Changes to an antibody Fv against a DUF1801 domain-containing protein

The starting design is an antibody Fv that sits mainly against loops of its target, a DUF1801 domain-containing protein from an Actinomycetes bacterium. Every structure and outcome here is computed, and nothing rests on a binding measurement.

Target: MTKAEVTAHLKKFDQPQRAALEEVRKTISAALPGCKEVIKYGIPTFMLNGEAVIGLDGFSKHNSVFPYSGSFNSRMKDELATYAKTKGSIHFDRDKPMPKGLLRKIVKERLRQMQEV

Starting design: VH: QVQLVQSGAEVKKPGASVKVSCKASGYVFTDYTIHWVRQAPGQGLEWMGTIKPDDGKTNYAQKFQGRVSMTRDTSTSTVYMELSSLRYEDTAVYYCARTDFVSIGEDDDDDAGGLEYWGQGTLVTVSS VL: QSVLTQPASVSGSPGQSITISCTGTSSDVKYRDYVSWYQQHPGKAPKLMIYEASQRASGVSSRFSGSKSGNTASLTISGLQAEDEADYYCFSRANKSSWVFGGGTKLTVL

Co-folded model of the target and the binder:
């Protein structure tokens, strides 16, 4: 049911943007076995054990991954050096997915951050 | 596992100050705004202000400007609320509460403001 | 400066539906939906029931629903039960730097 809501949300984007978002969605899902996909605050969100791990959404000029932490990006400063960022988001190309290796590192580091608390 | 544990009850005389602590655990302390809310006996909830633990920025309700100070210690994951020049009317239970939404941007505008986690409350009694 | 007005009390019988209003929410488009609802039983901290005007908090019964129209938010409780007897508060973001609680509504289950 919640996967269907995320799929419906992503359908509002035209190709090739939708395909880029769906590819990132697949990569994140594979890196988070047992996660639930929901819409939280209007954003496709991957939940684990009741907590938000990573969000994903599209915009008119870029896409974003949201680590749900304003302190996350500094933990991966070198790996994210070439990506446009805000405090709580990592931007990627509207029409191309973020590299799978980078996505796996982001998910792994986010889980490590959550376990430190 | 998110917990907000507040300091114990206090009895103060009029004119004194009180400093209530709120220790956070189970989440990344600097990522979430903390609100302070009080409730006088038999009365409703009253918003006092906010603190952002990452940079210490505060916003206070106009009623408390000049009497309230909110601070934090990131090394102990603790926020503090200090209320000075206490009056009998300041007798209340004081709560800290955390939002359920981390800001996605740099701006306070992104905070949704749902207060999902609350401390247990701290009774402050102002009595002579 | 915002004042949020709630009825002082409402009552209903078990199984009925009731609605609690909260008038004076922000007219600023940016904060229009930044309304939440809290249930408070005597001696306890408030519990978040609804956020963003209509979203149920985790673990909250589907008997609770939120809506808004113009500057009025509403909390509806269907299938009223004895444990719903409590005080209910709306909470609204008035602008960039301020928030306000409504005066509270005592719900009595007859």
């Amino acid at each position: 049911m919640t996967k269907a809501e995320v799929t419906a949300h992503l359908k509002k984007f035209d190709q090739p943007q939708r395909a880029a978002l769906e590819e990132v969605r697949k990569t994140i899902s594979a890196a988070l076995p047992g996660c639930k996909e929901v819409i939280k605050y209007g954003i496709p969100t991957f939940m684990l054990n009741g907590e938000a791990v990573i969000g994903l959404d599209g915009f008119s000029k870029h896409n974003s991954v949201f680590p749900y932490s304003g302190s996350f990006n500094s933990r991966m400063k070198d790996e994210l050096a070439t990506y446009a960022k805000t405090k709580g988001s990592i931007h990627f190309d509207r029409d191309k997915p973020m590299p799978k290796g980078l996505l796996r590192k982001i998910v792994k580091e986010r889980l490590r951050q959550m376990q430190e608390v | 596992q998110v917990q907000l544990v507040q300091s114990g009850a206090e009895v103060k005389k009029p004119g004194a100050s009180v400093k209530v602590s709120c220790k956070a655990s189970g989440y990344v302390f600097t990522d979430y705004t903390i609100h302070w809310v009080r409730q006088a006996p038999g009365q409703g909830l009253e918003w006092m202000g906010t603190i952002k633990p990452d940079d210490g920025k505060t916003n206070y309700a106009q009623k408390f400007q000049g009497r309230v100070s909110m601070t934090r210690d990131t090394s102990t994951s603790t926020v503090y609320m200090e209320l000075s020049s206490l009056r009998y009317e300041d007798t209340a239970v004081y709560y800290c509460a955390r939002t359920d939404f981390v800001s996605i941007g740099e701006d306070d505008d992104d905070d949704a403001g749902g207060l999902e986690y609350w401390g247990q409350g701290t009774l402050v009694t102002v009595s002579s | 400066q915002s004042v949020l007005t709630q009825p002082a009390s409402v009552s209903g019988s078990p199984g009925q539906s009731i609605t609690i209003s909260c008038t004076g929410t922000s007219s600023d488009v940016k904060y229009r939906d930044y309304v939440s609802w809290y249930q408070q039983h005597p001696g306890k901290a408030p519990k978040l029931m609804i956020y963003e005007a209509s979203q149920r908090a985790s673990g909250v019964s589907s008997r609770f629903s939120g809506s808004k129209s113009g500057n009025t938010a509403s909390l509806t409780i269907s299938g009223l039960q004895a444990e719903d007897e409590a005080d209910y508060y709306c909470f609204s973001r008035a602008n960039k730097s301020s928030w306000v609680f409504g005066g509270g509504t005592k719900l009595t289950v007859l």

Numbering runs sequentially along each chain, without an antibody scheme. Binder residues are labelled VH or VL, and the others belong to the target.

Target Tyr41 is surrounded by VH Asp100, Phe101 and Ala112 from CDR-H3, together with VL Tyr51 and Glu52. VH Val102 rests on target Tyr68 and Ser69, and VH Ile104 on target Ile43 and Phe66. In CDR-H1, VH Val28 meets target Gln113, while VH Asp31 hydrogen-bonds to the Ser69–Ser71 loop. VH Asp54 forms a salt bridge with target Lys87, although the like-charged VH Lys52 is close by. Each round modifies the template, meaning the best design so far.

Round 1. VH V28I and VH A112R go in together, at positions that pack against Gln113 and Tyr41 respectively. The modelled interaction gets stronger, and this becomes the template. VH Ile28 keeps the Gln113 contact, while VH Arg112 both lies against Tyr41 and hydrogen-bonds to its backbone. That extra bond is a plausible source of the gain, but the two changes are not tested separately.

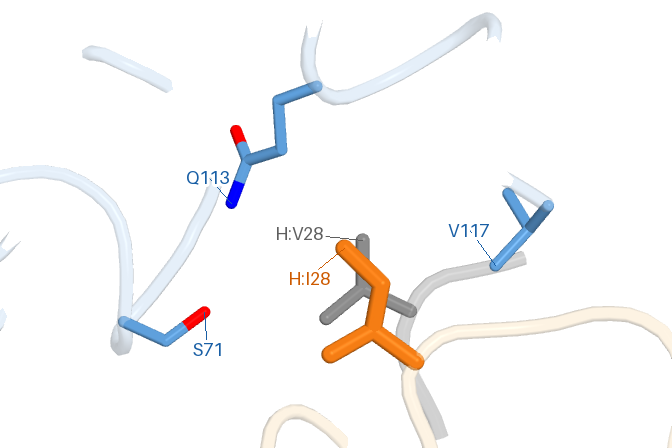
VH V28I beside target Ser71, Gln113 and Val117, with the old side chain gray, the new one orange and target residues blue. These views use one predicted model apiece and draw its polar contacts as dashes; the discussion ignores those that don't recur across predictions.

Round 2. VH G114A adds a methyl group to a CDR-H3 position with no steady target contact. Predicted binding strengthens greatly, so the change is kept. The VH Ala114 backbone now hydrogen-bonds to Tyr41, VL Tyr34 packs on that residue, and VH Phe101 reaches Ile43. The bonds from VH Asp31 to Ser71 and from VL Tyr51 to Lys40 disappear. Alanine allows fewer backbone conformations than glycine, so it probably settles the loop in a shape that suits Tyr41.

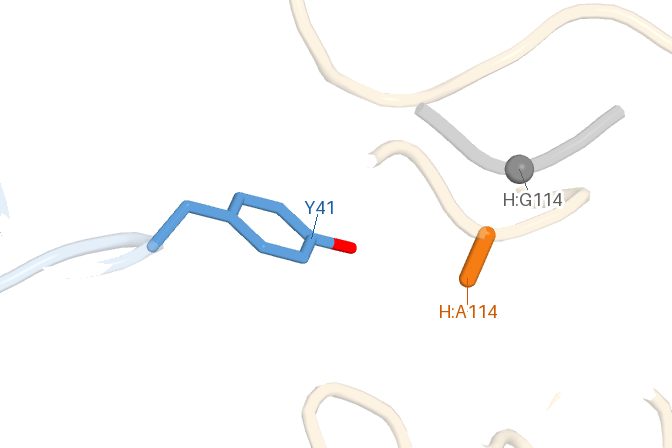
VH G114A with target Tyr41.

Round 3. VH Y27H replaces a residue that only grazes Val117, and VL E52P replaces one that packs on Tyr41 and bonds to its backbone. The modelled interaction is about as strong as before, and the template stays. VL Pro52 keeps the packing without the bond, VL Tyr51 leaves Tyr41, and VH His27 remains marginal. A new salt bridge from VH Asp100 to Lys40 may offset the losses.

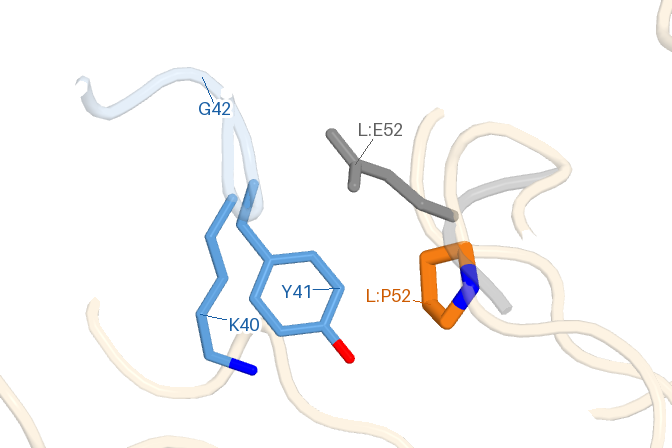
VL E52P near target Lys40, Tyr41 and Gly42.

Round 4. VH S103A alters a serine that brushes Gly88, and VH A114Y alters the alanine whose backbone bonds to Tyr41. The pair is predicted to weaken binding and is dropped. VH Ala103 still hardly meets the target. VH Tyr114 packs on Tyr41 but loses the backbone bond, and the VH Phe101–Ile43 and VL Tyr34–Tyr41 contacts from round 2 also go. The large ring may disturb that arrangement, though the serine change could contribute.

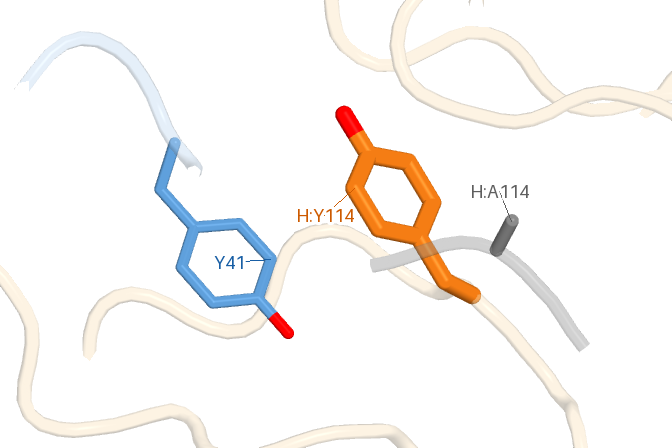
VH A114Y with target Tyr41.

Round 5. VH D31E lengthens the acid that bonds to Ser69 and the Gly70 backbone, while VH A114L again varies the position bonded to Tyr41. The modelled interaction gets much weaker, so neither is kept. VH Glu31 retains its bonds and adds Ser71. VH Leu114, like tyrosine, trades the backbone bond for packing, and both VH Phe101 and VH Ile104 lose Ile43. Bulk at VH 114 is again a suspect, though it is not isolated.

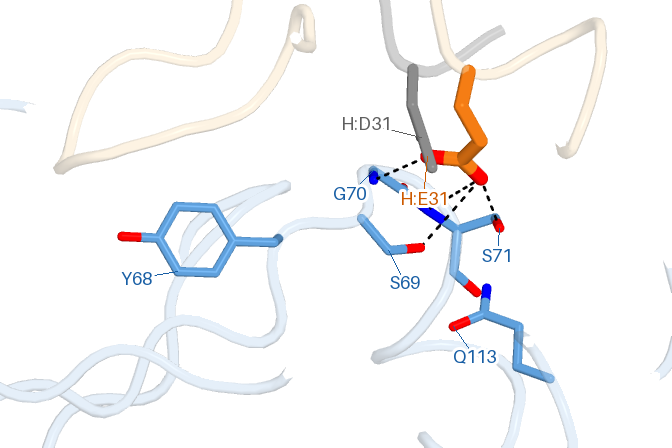
VH D31E beside target Tyr68, Ser69, Gly70, Ser71 and Gln113.

Round 6. VL R56I removes a positive charge from a CDR-L2 position that makes no lasting contact with the target. Predicted binding is essentially unchanged, and the template stands. The isoleucine makes no steady contact either, which fits a position outside the interface.

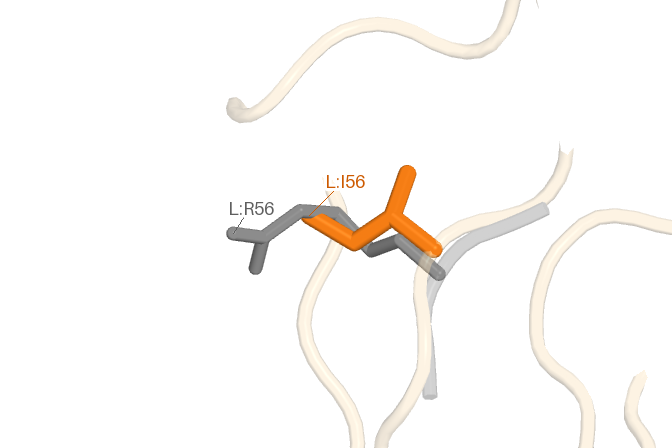
VL R56I, with no target residue close enough to draw.

Round 7. VH V102L adds one carbon to the side chain resting on Tyr68. This is predicted to weaken binding sharply, and valine stays. Leucine still packs on Tyr68, so the contacts do not explain the loss. Valine's compact shape, branched next to the backbone, may suit this stretch of CDR-H3 better.

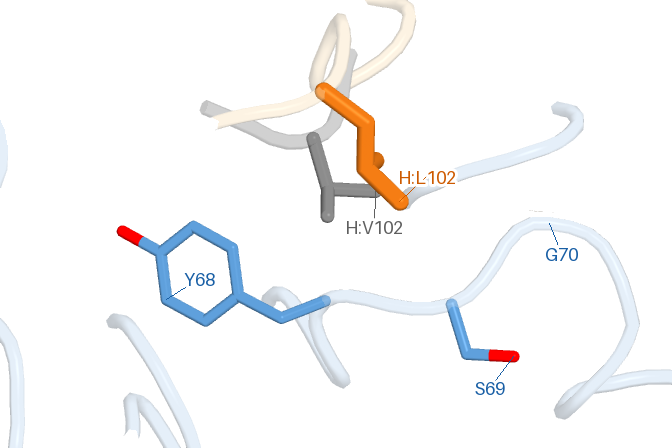
VH V102L near target Tyr68, Ser69 and Gly70.

Round 8. VH D31Q neutralizes the acid bonded to Ser69 and Gly70. It comes with VH I104H, where isoleucine packs on Ile43 and Phe66 and bonds to Thr86 through its backbone. The modelled interaction gets far weaker, and both are discarded. The variant cannot be placed reliably on the target, so its contacts are unknown. A polar ring on a hydrophobic patch and the loss of a charged hydrogen-bond acceptor could each be costly.

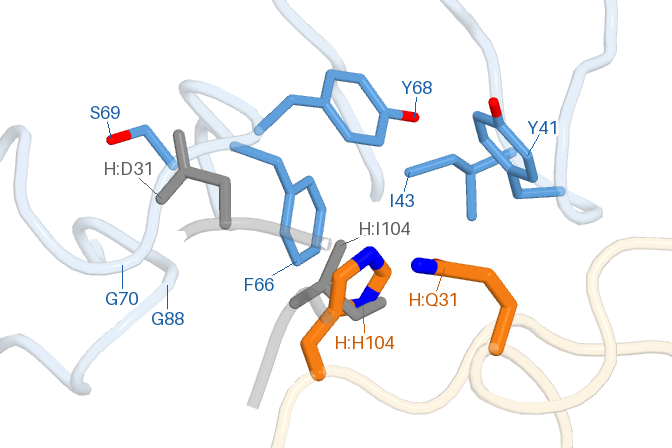
VH I104H and D31Q with target Tyr41, Ile43, Phe66, Tyr68, Ser69, Gly70 and Gly88.

Round 9. VH S103G removes the side chain that lightly touches Gly88. Predicted binding weakens considerably, leaving the template as it is. Glycine touches Gly88 just as lightly, and VH Asp31 regains Ser71, but VH Phe101 loses Ile43. The serine probably matters for loop shape, with glycine giving too much freedom between the packing residues on either side.

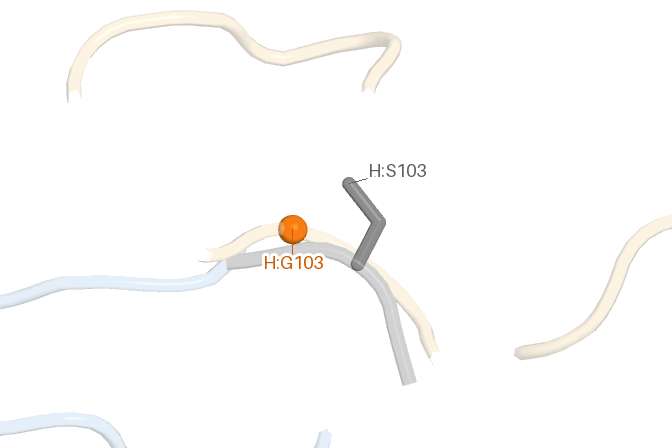
VH S103G, with no target residue near enough to show.

Round 10. VH I28T makes a polar residue of the isoleucine packed on Gln113 and Val117, and VH A114Y returns at the position bonded to Tyr41. Together they make the modelled interaction much weaker and are not carried forward. VH Thr28 only skims the target. VH Tyr114 again packs without the backbone bond, and VH Arg112 loses its bond to Tyr41 too. The drop exceeds that of round 4, which hints that packing at VH 28 matters, although the accompanying changes differ.

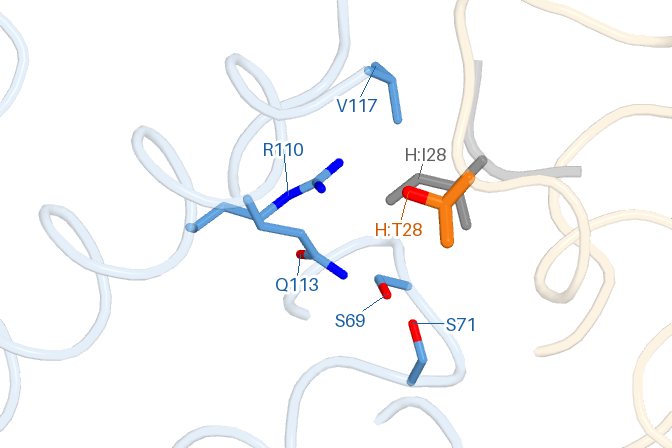
VH I28T near target Ser69, Ser71, Arg110, Gln113 and Val117.

Round 11. VH V102F enlarges the residue on Tyr68, and VH E106D shortens a well-connected glutamate. In the template, that glutamate packs on Phe59, Phe66 and Ser89 and hydrogen-bonds to His62, Ser64, Ser89 and His91. Predicted binding gets weaker, so the pair is set aside. VH Phe102 still meets Tyr68, but VH Asp106 holds no steady contact. Aspartate is probably too short to reach the polar cluster. New packing by VH Phe101 on Lys40 and Tyr68 may soften the loss.

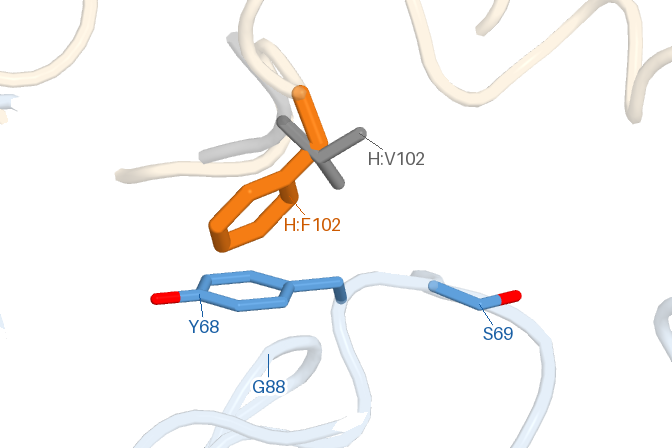
VH V102F beside target Tyr68, Ser69 and Gly88.

Round 12. VH S103D and VH G113E put acids at two CDR-H3 positions that just brush Gly88 and Tyr41 respectively. The modelled interaction weakens greatly, and the template holds. Neither acid finds a firm partner. VH Phe101 gains a backbone bond to Tyr41 but leaves Ile43, while VH Arg112 stops packing on Tyr41 and VH Ala114 loses its bond. Extra charge in an already acidic loop, or the loss of glycine's flexibility at VH 113, may distort it.

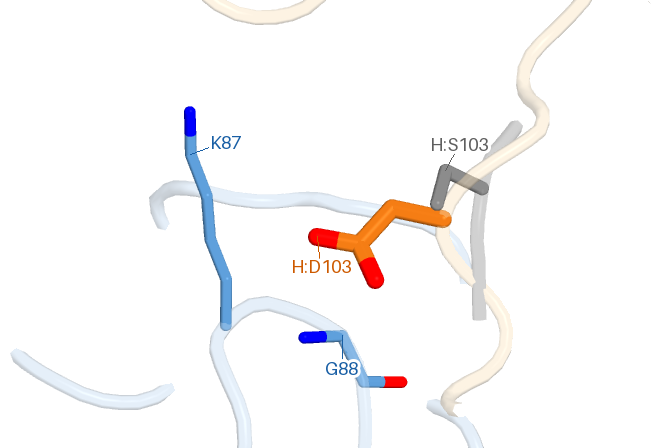
VH S103D near target Lys87 and Gly88.

Round 13. VL Y51P replaces a framework tyrosine packed on Tyr41, alongside VL R56I at the position without target contact. The combination is predicted to strengthen binding and becomes the template. VL Pro51 hydrogen-bonds to Tyr41 through its backbone, VL Tyr34 adds a bond to the Tyr41 backbone, and VH Val102 packs on Ser69. VL Ile56 stays out of contact and was neutral alone, so proline is the likely cause. Removing the bulky ring may let Tyr41 sit closer.

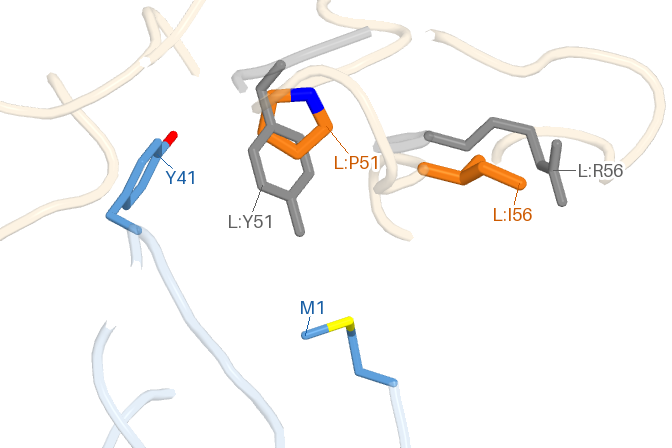
VL Y51P and R56I with target Met1 and Tyr41.

Round 14. VH D31W replaces the acid bonded to Ser69 and Gly70, and VL Y34E replaces the CDR-L1 tyrosine that packs on and bonds to Tyr41. Predicted binding becomes much weaker, and neither change survives. No trustworthy placement emerges, so the cause is uncertain. Tryptophan may crowd the serine loop, and glutamate cannot supply aromatic packing.

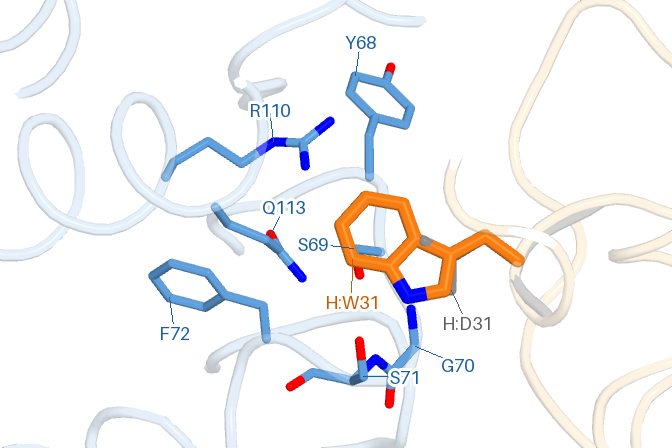
VH D31W, laid onto the earlier design's pose, with target Tyr68, Ser69, Gly70, Ser71, Phe72, Arg110 and Gln113.

Round 15. VH Y27W enlarges the residue at the edge of Val117, while VH D31E revisits the acid on Ser69 and Gly70. The modelled interaction gets weaker, so the template is retained. VH Trp27 remains peripheral, and VH Glu31 adds a bond to Ser71, but VH Val102 loses Ser69. The longer acid may shift the fit against this loop, though the tryptophan could share responsibility.

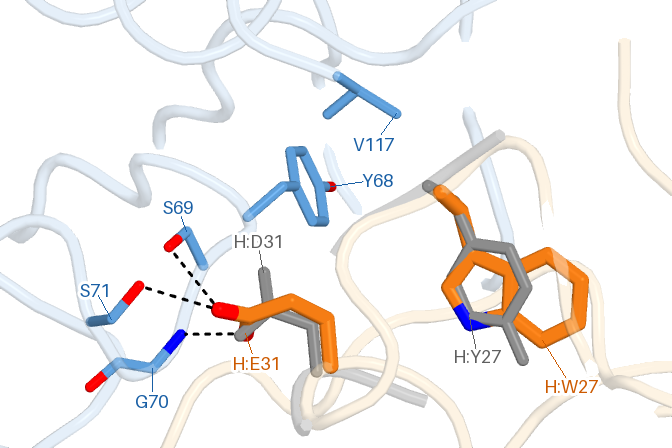
VH D31E and Y27W near target Tyr68, Ser69, Gly70, Ser71 and Val117.

Round 16. VH I28L reshapes the side chain on Gln113 and Val117, and VH V102Y enlarges the one on Tyr68 and Ser69. These are predicted to weaken binding and are left out. Both keep their packing, and VH Tyr102 adds a bond to the Gly88 backbone. However, VH Glu106 loses its packing on Phe66 and its bond to Ser89, suggesting that the ring nudges CDR-H3 out of position.

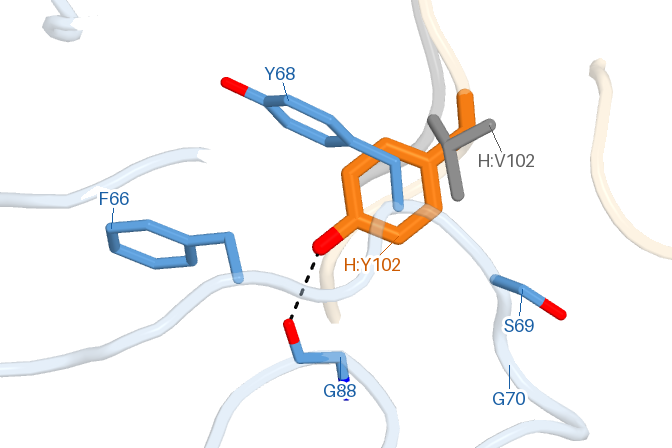
VH V102Y with target Phe66, Tyr68, Ser69, Gly70 and Gly88.

The best design is the template from round 13, carrying VH V28I, A112R and G114A with VL Y51P and R56I. Its interface is modelled with confidence, and its predicted binding is far stronger than that of the starting design.

Final design: VH: QVQLVQSGAEVKKPGASVKVSCKASGYIFTDYTIHWVRQAPGQGLEWMGTIKPDDGKTNYAQKFQGRVSMTRDTSTSTVYMELSSLRYEDTAVYYCARTDFVSIGEDDDDDRGALEYWGQGTLVTVSS VL: QSVLTQPASVSGSPGQSITISCTGTSSDVKYRDYVSWYQQHPGKAPKLMIPEASQIASGVSSRFSGSKSGNTASLTISGLQAEDEADYYCFSRANKSSWVFGGGTKLTVL

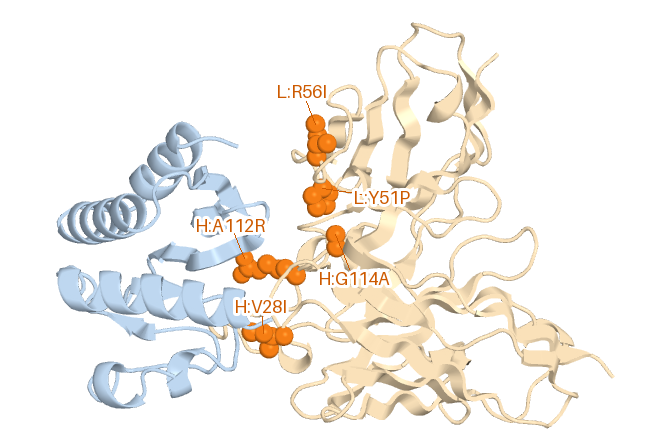
The whole final complex, with the target pale blue, the binder pale orange and side chains that differ from the start as orange spheres.

The predictions favor a binder that encloses target Tyr41 with both packing and hydrogen bonds, many involving backbone atoms. That means small alanine at VH 114, arginine at VH 112 and proline at VL 51, supported by VH Asp100, VH Phe101, VL Tyr34 and VL Glu52. The patch of target Ile43, Phe66 and Tyr68 takes hydrophobic side chains, namely VH Phe101, Val102 and Ile104. The polar cluster around target His62, Ser64, Ser89 and His91 appears to need the reach of VH Glu106. At the edges, the models favor short VH Asp31 on Ser69 and Gly70 and hydrophobic VH Ile28 on Gln113 and Val117, and VH Asp54 keeps its salt bridge to Lys87.

The clearest things to avoid are leucine at VH 102 and glycine at VH 103, each much weaker in prediction on its own. Combined changes also argue against bulk at VH 114, aromatics at VH 102, replacing VH Asp31 and adding acids to CDR-H3. Added contacts often come at the expense of existing ones, so the predictions favor changes that preserve how CDR-H3 sits.